A nanobody against a bacterial CHC2-type zinc finger protein

The target was a bacterial protein containing a CHC2-type zinc finger domain. Its site consisted mainly of a histidine-rich loop following a helix, together with the C-terminal tail. All structures and binding outcomes here came from computer prediction, and none was measured experimentally.

Target sequence: MIEAPWTDAQVENLNRWQQSGHVHPFTCPNHHDASRVLIAKPDGWHCPGCEYTQTWAHAGMVLGPPPDPFQGLRR

Starting nanobody: QVQLQESGGGLVQAGGSLRLSCAASGNIDSNYSGGWYRQAPGKEREFVASITYKGNTNYADSVKGRFTISRDNAKNTVYLQMNSLKPEDTAVYYCAVIVWSRYEPGTYDAYWGQGTQVTVSS

Co-folded model of the target and the binder:
């Protein structure tokens, strides 16, 4: 787990993960109608729809999203 | 465990249309990406089209403008509408889905259908 504060590069990579469109984004645990897709800032994750925050991220996410694996699947 | 049931293949004349369906069942929710591959005899399997859980689509250059992928999340079904079919589209079409983990970011399981034959006659 990678604790905040995060570098600018890490924040960018975390938000690229959330905006990739092909990997499932990290979401707020609270149930509400507004968006639950968390936004990375230097001090942690922030929910745009409530006051939820989280000060750590999964280590793999700070490197940015993986490429879309669908076009590289093998059988 | 996820099972995929493909349907809609068959024989069609060049210029015709077919619609493939891929119904996913089992331990699945809407957080999957789905799509199609195809394999003609003597050729490597190739990507045809995909649709992400958010609805973003991608197509192989050879099918752009002729094929349309879509999904019905209530039925956990992915569709491939194939228009303006050519003999070169003749292949076994395989449905595939990727189910992303909510707990291990970047981890997924992949599932494949059994394949459905599409034959386009001249």
């Amino acid at each position: 787990m990678i604790e905040a504060p995060w570098t600018d590069a890490q924040v960018e990579n975390l938000n690229r993960w959330q905006q990739s469109g092909h990997v499932h984004p990290f979401t707020c645990p609270n149930h509400h109608d507004a968006s639950r897709v968390l936004i990375a800032k230097p001090d942690g994750w922030h929910c745009p729809g409530c006051e939820y925050t989280q000060t750590w991220a999964h280590a793999g996410m700070v490197l940015g999203p993986p490429p879309d694996p669908f076009q590289g699947l093998r059988r | 465990q996820v099972q995929l049931q493909e349907s809609g293949g068959g024989l069609v004349q060049a210029g015709g249309s077919l619609r493939l369906s891929c119904a996913a069942s089992g331990n699945i929710d809407s957080n999957y990406s789905g799509g199609w591959y195809r394999q003609a005899p003597g050729k490597e399997r190739e990507f045809v089209a995909s649709i992400t859980y958010k609805g973003n689509t991608n197509y192989a250059d050879s099918v752009k403008g002729r094929f349309t992928i879509s999904r019905d999340n209530a039925k956990n079904t992915v569709y491939l509408q194939m228009n303006s079919l050519k003999p070169e589209d003749t292949a076994v079409y395989y449905c595939a889905v990727i189910v992303w983990s909510r707990y291990e970011p970047g981890t997924y399981d992949a599932y494949w259908g059994q394949g459905t034959q599409v034959t386009v006659s001249s």

Numbering is sequential along each chain, without an antibody scheme. In the starting model, the target's Gly21 to Pro25 loop met all three nanobody CDRs, while its Pro69, Phe70 and Leu73 lay against CDR3 and the framework. Each mutant was built from, and compared with, the best design so far, called the parent sequence.

The first mutant, with arginine in place of Lys54 in CDR2, was predicted to bind about as well as the parent sequence. Both long, positive side chains rested on the target's Gly21, and lysine stayed.

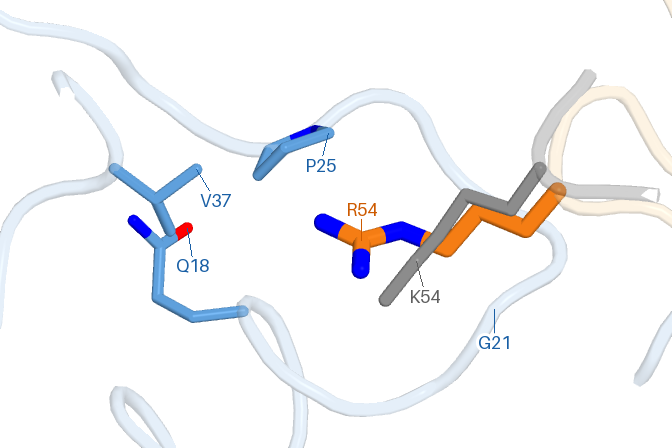
Arginine in place of Lys54 near target Gly21, with the old side chain gray, the new one orange and target residues blue. The close-ups each come from a single predicted structure, whose polar contacts are dashed; the text counts only contacts that most of the models share.

Isoleucine in place of Gly35 in CDR1 was predicted to impair binding severely, and was dropped. The glycine had only grazed the target's Phe70, and the mutant could not be positioned reliably. A branched side chain probably took up room that the phenyl ring needed.

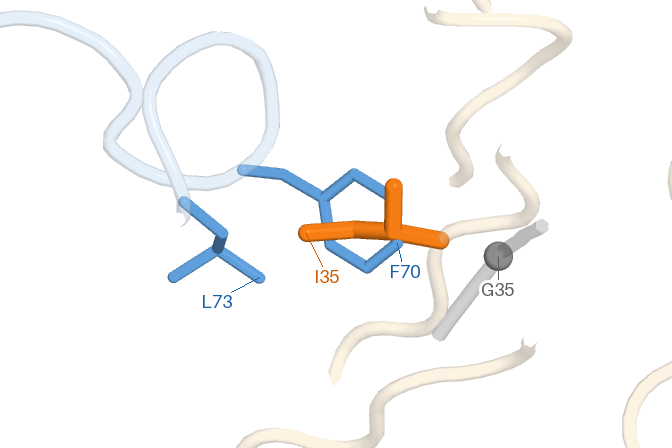
Isoleucine in place of Gly35, overlaid on the earlier pose with target Phe70 and Leu73.

The next mutant had isoleucine in place of Ser50 in CDR2 and, in CDR3, valine for Arg102, arginine for Tyr103 and proline for Ala110. It scored far below the parent sequence and was discarded. Ser50 had lain against target Phe70, Arg102 had hydrogen-bonded to His24, and the other two had skimmed His58 and Leu73. Crowding or a lost bond was plausible, but no dependable complex emerged to tell which.

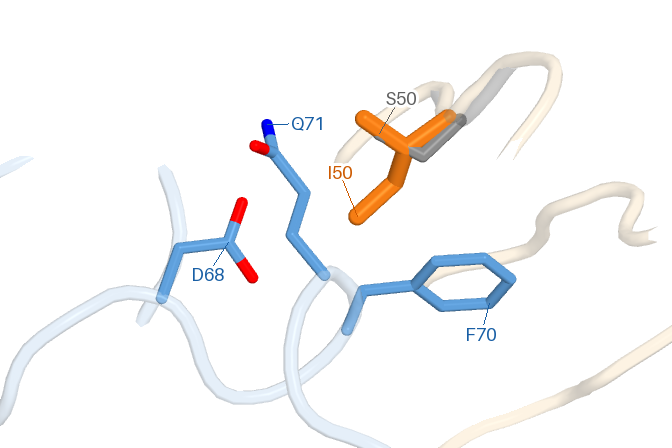
Isoleucine in place of Ser50, overlaid on the earlier pose with target Asp68, Phe70 and Gln71.

Tryptophan in place of Ser50, with alanine for Gly106 in CDR3, was expected to hurt badly and was not kept. Again the binding mode was uncertain. An indole might not have fitted beside target Phe70, although the glycine, which had brushed Trp17, could also have mattered to its loop's shape.

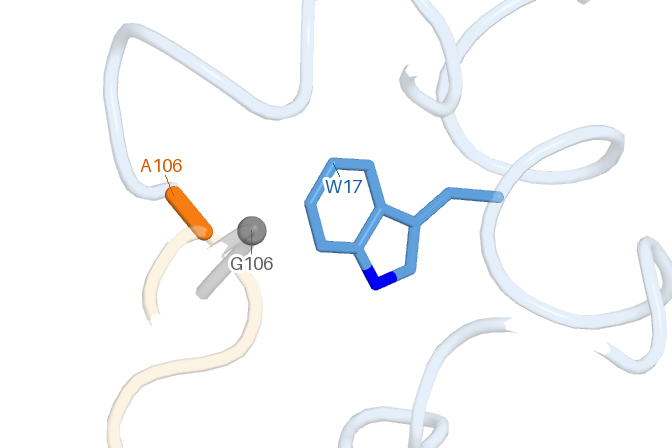
Alanine in place of Gly106, with target Trp17.

Histidine in place of Asn31 in CDR1 was predicted to improve binding, and this mutant became the parent sequence. Asparagine had touched only the target's His24, whereas the flat imidazole also reached Pro25, probably covering that loop better. Binder Tyr53 left His24, but Ser33 gained a hydrogen bond to target Asp68, and Lys54 made a main-chain bond with Gly21.

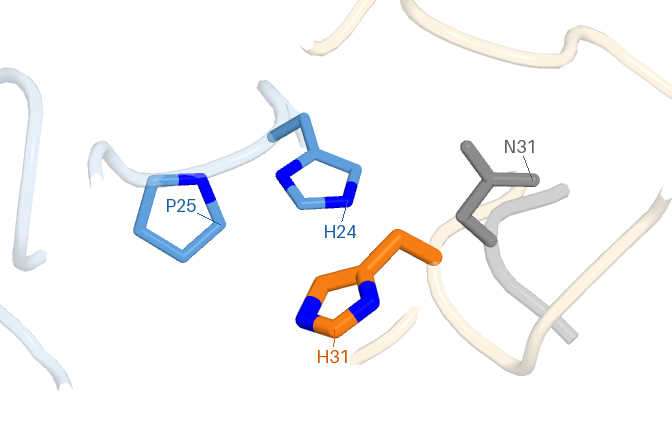
Histidine in place of Asn31, with target His24 and Pro25.

Serine in place of Asn56 in CDR2 was expected to make little difference, and was not adopted. Asparagine had scarcely reached the target's Ser20 and the shorter serine made no lasting contact, suggesting a peripheral position.

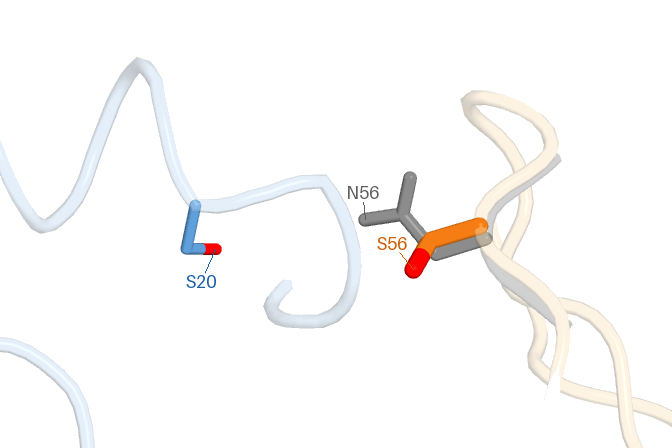
Serine in place of Asn56, with target Ser20.

With tyrosine in place of Gly35 and lysine for Tyr103, the nanobody was predicted to bind much worse, and both swaps were dropped. No trustworthy complex remained. The old residues had only skirted target Phe70 and His58, respectively; given the isoleucine result, bulk at binder position 35 was the likelier cause.

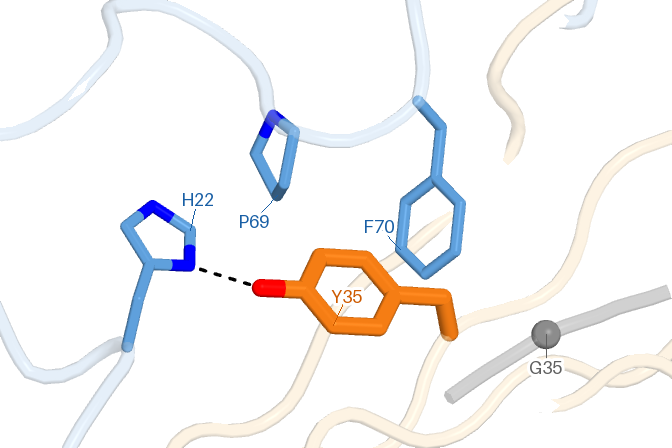
Tyrosine in place of Gly35, with target His22, Pro69 and Phe70.

Another mutant restored asparagine in place of His31 and put threonine for Ser33, serine for Gly35 and phenylalanine for Ser50. It scored far below the parent sequence, which was retained. The swaps removed the ring against target Pro25, altered the partner of Asp68 and enlarged two residues beside Phe70. Without a reliable structure, their effects could not be separated.

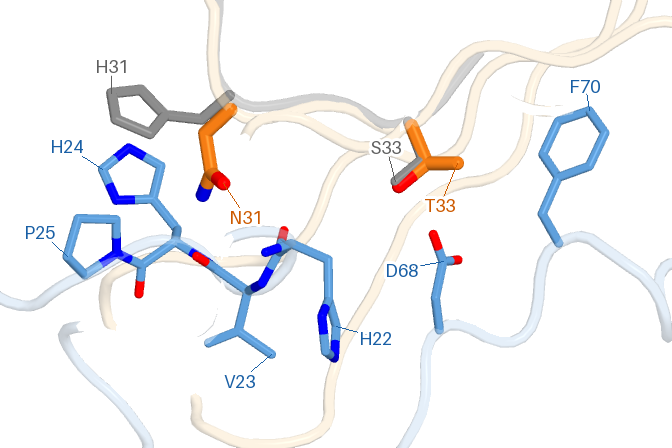
Threonine in place of Ser33 and asparagine in place of His31, overlaid on the earlier pose with target His22 to Pro25, Asp68 and Phe70.

Phenylalanine in place of Trp100 in CDR3 left predicted affinity essentially unchanged, so tryptophan stayed. The smaller ring still covered the target's His22, Val23, Pro66 and Pro69, but could not hydrogen-bond to the His22 backbone. Binder Tyr53 picked up Val23, and Lys54 lost its main-chain bond. Aromatic packing seemed to matter more than the indole's hydrogen bond.

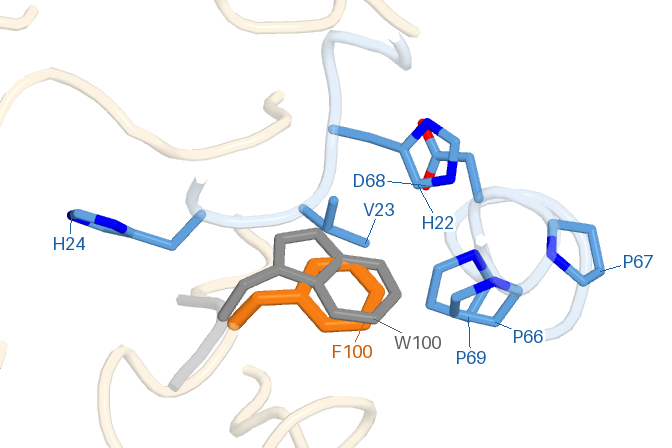
Phenylalanine in place of Trp100, with target His22, Val23, Pro66 and Pro69.

Glycine in place of Ser101 in CDR3 scored level with the parent sequence and was not kept. Either residue made only glancing contact with target His24.

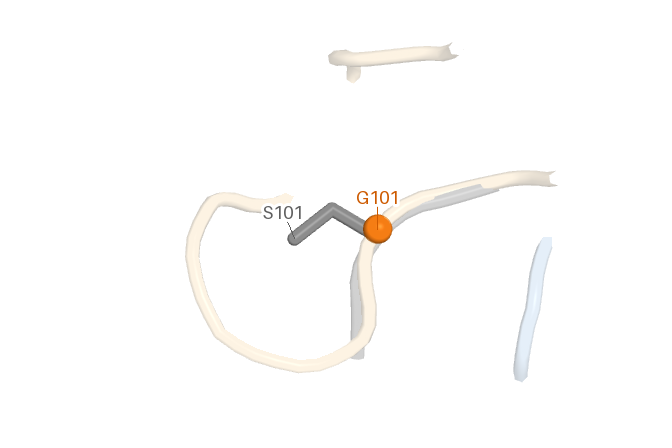
Glycine in place of Ser101, with no target residue near enough to draw.

Alanine in place of Asn56, together with leucine for Ala96 in CDR3, was expected to reduce affinity and was set aside. Position 56 lost its faint contact with target Ser20, as it had harmlessly with serine. Leucine still met Phe70, and binder Ser33 now touched that ring instead of bonding to Asp68, while framework Tyr37 and Phe47 lost hold of Gln71. The larger leucine may have nudged the tail outward.

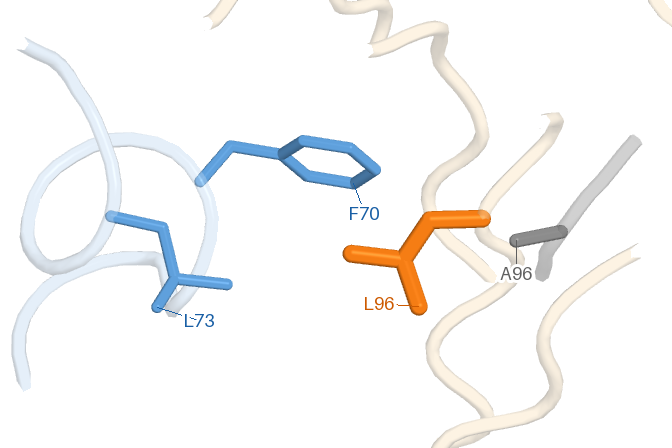
Leucine in place of Ala96, with target Phe70 and Leu73.

Asparagine in place of Thr52 in CDR2, with valine for Ile98 in CDR3, was predicted to bind better, and both entered the parent sequence. Asparagine lay on target Gly21, giving up threonine's hydrogen bond there and its contact with His22. Valine kept isoleucine's hydrophobic contacts with Pro69, Phe70 and Leu73. Binder Tyr53 gained Val23, Ala110 settled against Leu73, and Lys54 traded its Gly21 bond for one to the Gln19 backbone. The surfaces perhaps fitted more closely, but neither swap was tested alone.

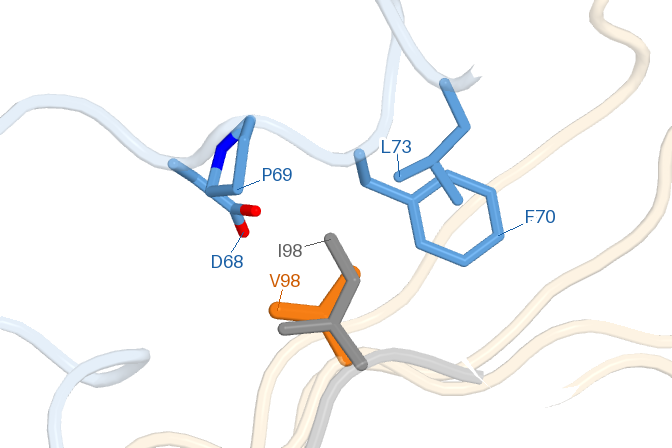
Valine in place of Ile98, with target Pro69, Phe70 and Leu73.

Arginine in place of Lys54, tried on this new background, was expected neither to help nor to hurt, and lysine remained. Arginine preserved the bond to the target's Gln19 backbone and the Gly21 contact, and added packing on Gln19 without evident benefit.

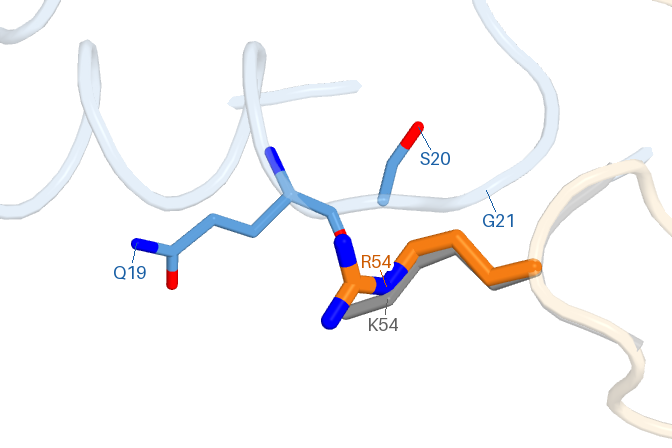
Arginine in place of Lys54, with target Gln19, Ser20 and Gly21.

Tyrosine in place of Asn52, with serine for Gly106, was predicted to impair binding greatly, and neither was kept. Tyrosine left target Gly21 for His22, Phe70 and a hydrogen bond to Asp68, while serine pressed on Trp17. Binder Tyr53 gained His24 and Pro25, but His31 lost Pro25, and Asp29 and Ser33 lost their bonds to His24 and Asp68. The new contacts apparently came at CDR1's expense.

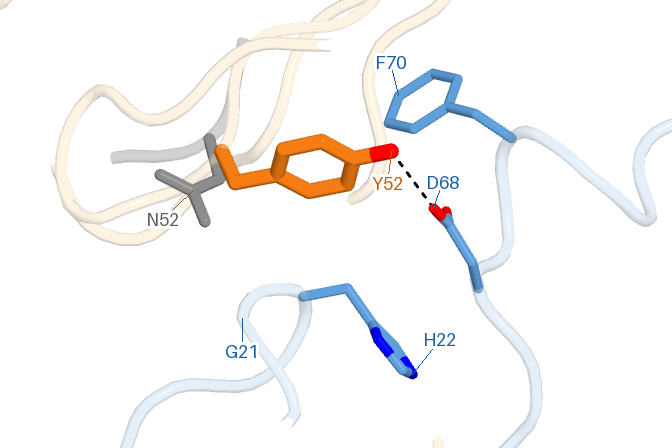
Tyrosine in place of Asn52, with target Gly21, His22, Asp68 and Phe70 and the old binder overlaid on the new pose.

Arginine in place of Lys54, tyrosine for Trp100, aspartate for Ser101 and valine for Ala110 were together expected to enhance affinity, and all joined the parent sequence. Arginine behaved as before, and aspartate hardly met target His24. Tyrosine gave up Pro66 and the His22 hydrogen bond but gained His24, while valine offered Leu73 a larger hydrophobic surface. Binder Ser33 moved from Asp68 to Phe70, and Asp29 and Tyr53 lost bonds to His24 and Gly21. Better packing may have outweighed these losses; arginine had been neutral alone, and the others were not isolated.

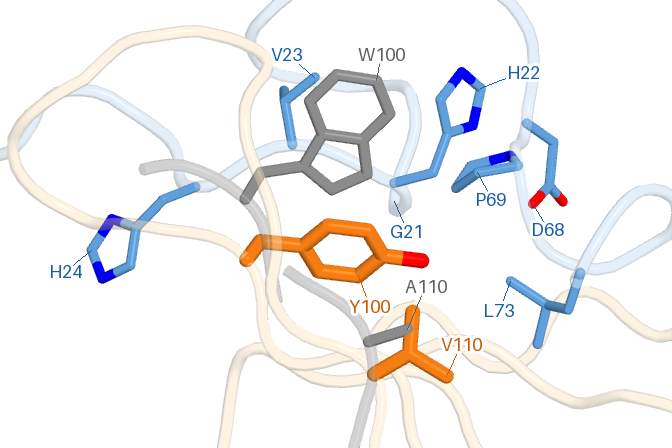
Tyrosine in place of Trp100 and valine in place of Ala110, with target Gly21 to His24, Pro69 and Leu73.

Glycine in place of Ser33, with proline for Ala96, scored far below the parent sequence and was rejected. The nanobody shifted on the target. Glycine exchanged serine's Phe70 contact for a main-chain bond with His22, and proline touched Leu73 as well as Phe70. Binder Ile28 and Tyr32 reached the histidine loop, but His31 lost its side-chain grip on His24 and Pro25, holding on only through the backbone. Both swaps alter backbone flexibility, so either could have caused the shift.

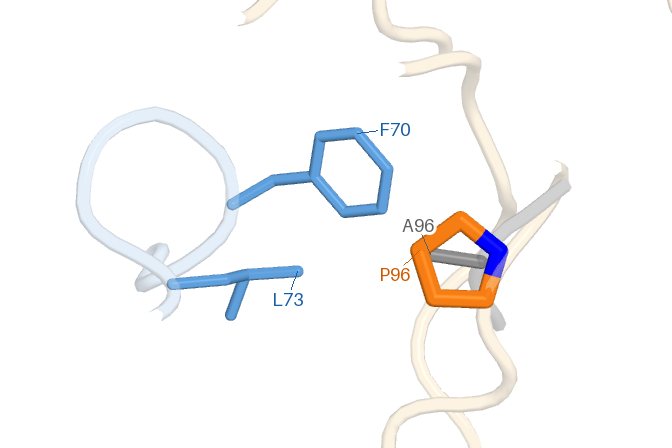
Proline in place of Ala96, with target Phe70 and Leu73 and the old binder overlaid on the new pose.

The best design thus carried His31, Asn52, Arg54, Val98, Tyr100, Asp101 and Val110. It was predicted to bind far better than the starting nanobody, with a confidently modelled interface.

Final nanobody: QVQLQESGGGLVQAGGSLRLSCAASGNIDSHYSGGWYRQAPGKEREFVASINYRGNTNYADSVKGRFTISRDNAKNTVYLQMNSLKPEDTAVYYCAVVVYDRYEPGTYDVYWGQGTQVTVSS

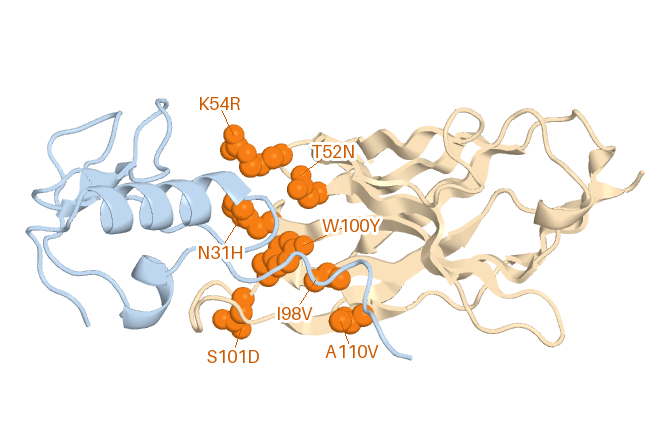
The final complex, with the target pale blue, the binder pale orange and side chains that differ from the start as orange spheres.

The predictions favored a binder that held both the histidine loop and the tail. The target's Gly21 to Pro25 loop suited rings: histidine at binder position 31, Tyr53, and an aromatic at 100, supported by Arg102 against His24. Lysine or arginine served at 54, while 56 and 101 looked tolerant. In the tail, target Phe70 and Leu73 suited modest hydrophobic residues at 98 and 110, framed by binder Tyr37, Phe47 and Trp112, with Tyr37 also bonding to the tail's backbone. Above all, the predictions favored leaving room around Phe70, with binder Gly35, Ser50 and Ala96 kept small and no bulky ring at 52. Every mutant with such added bulk scored lower, although only isoleucine at 35 was tested alone.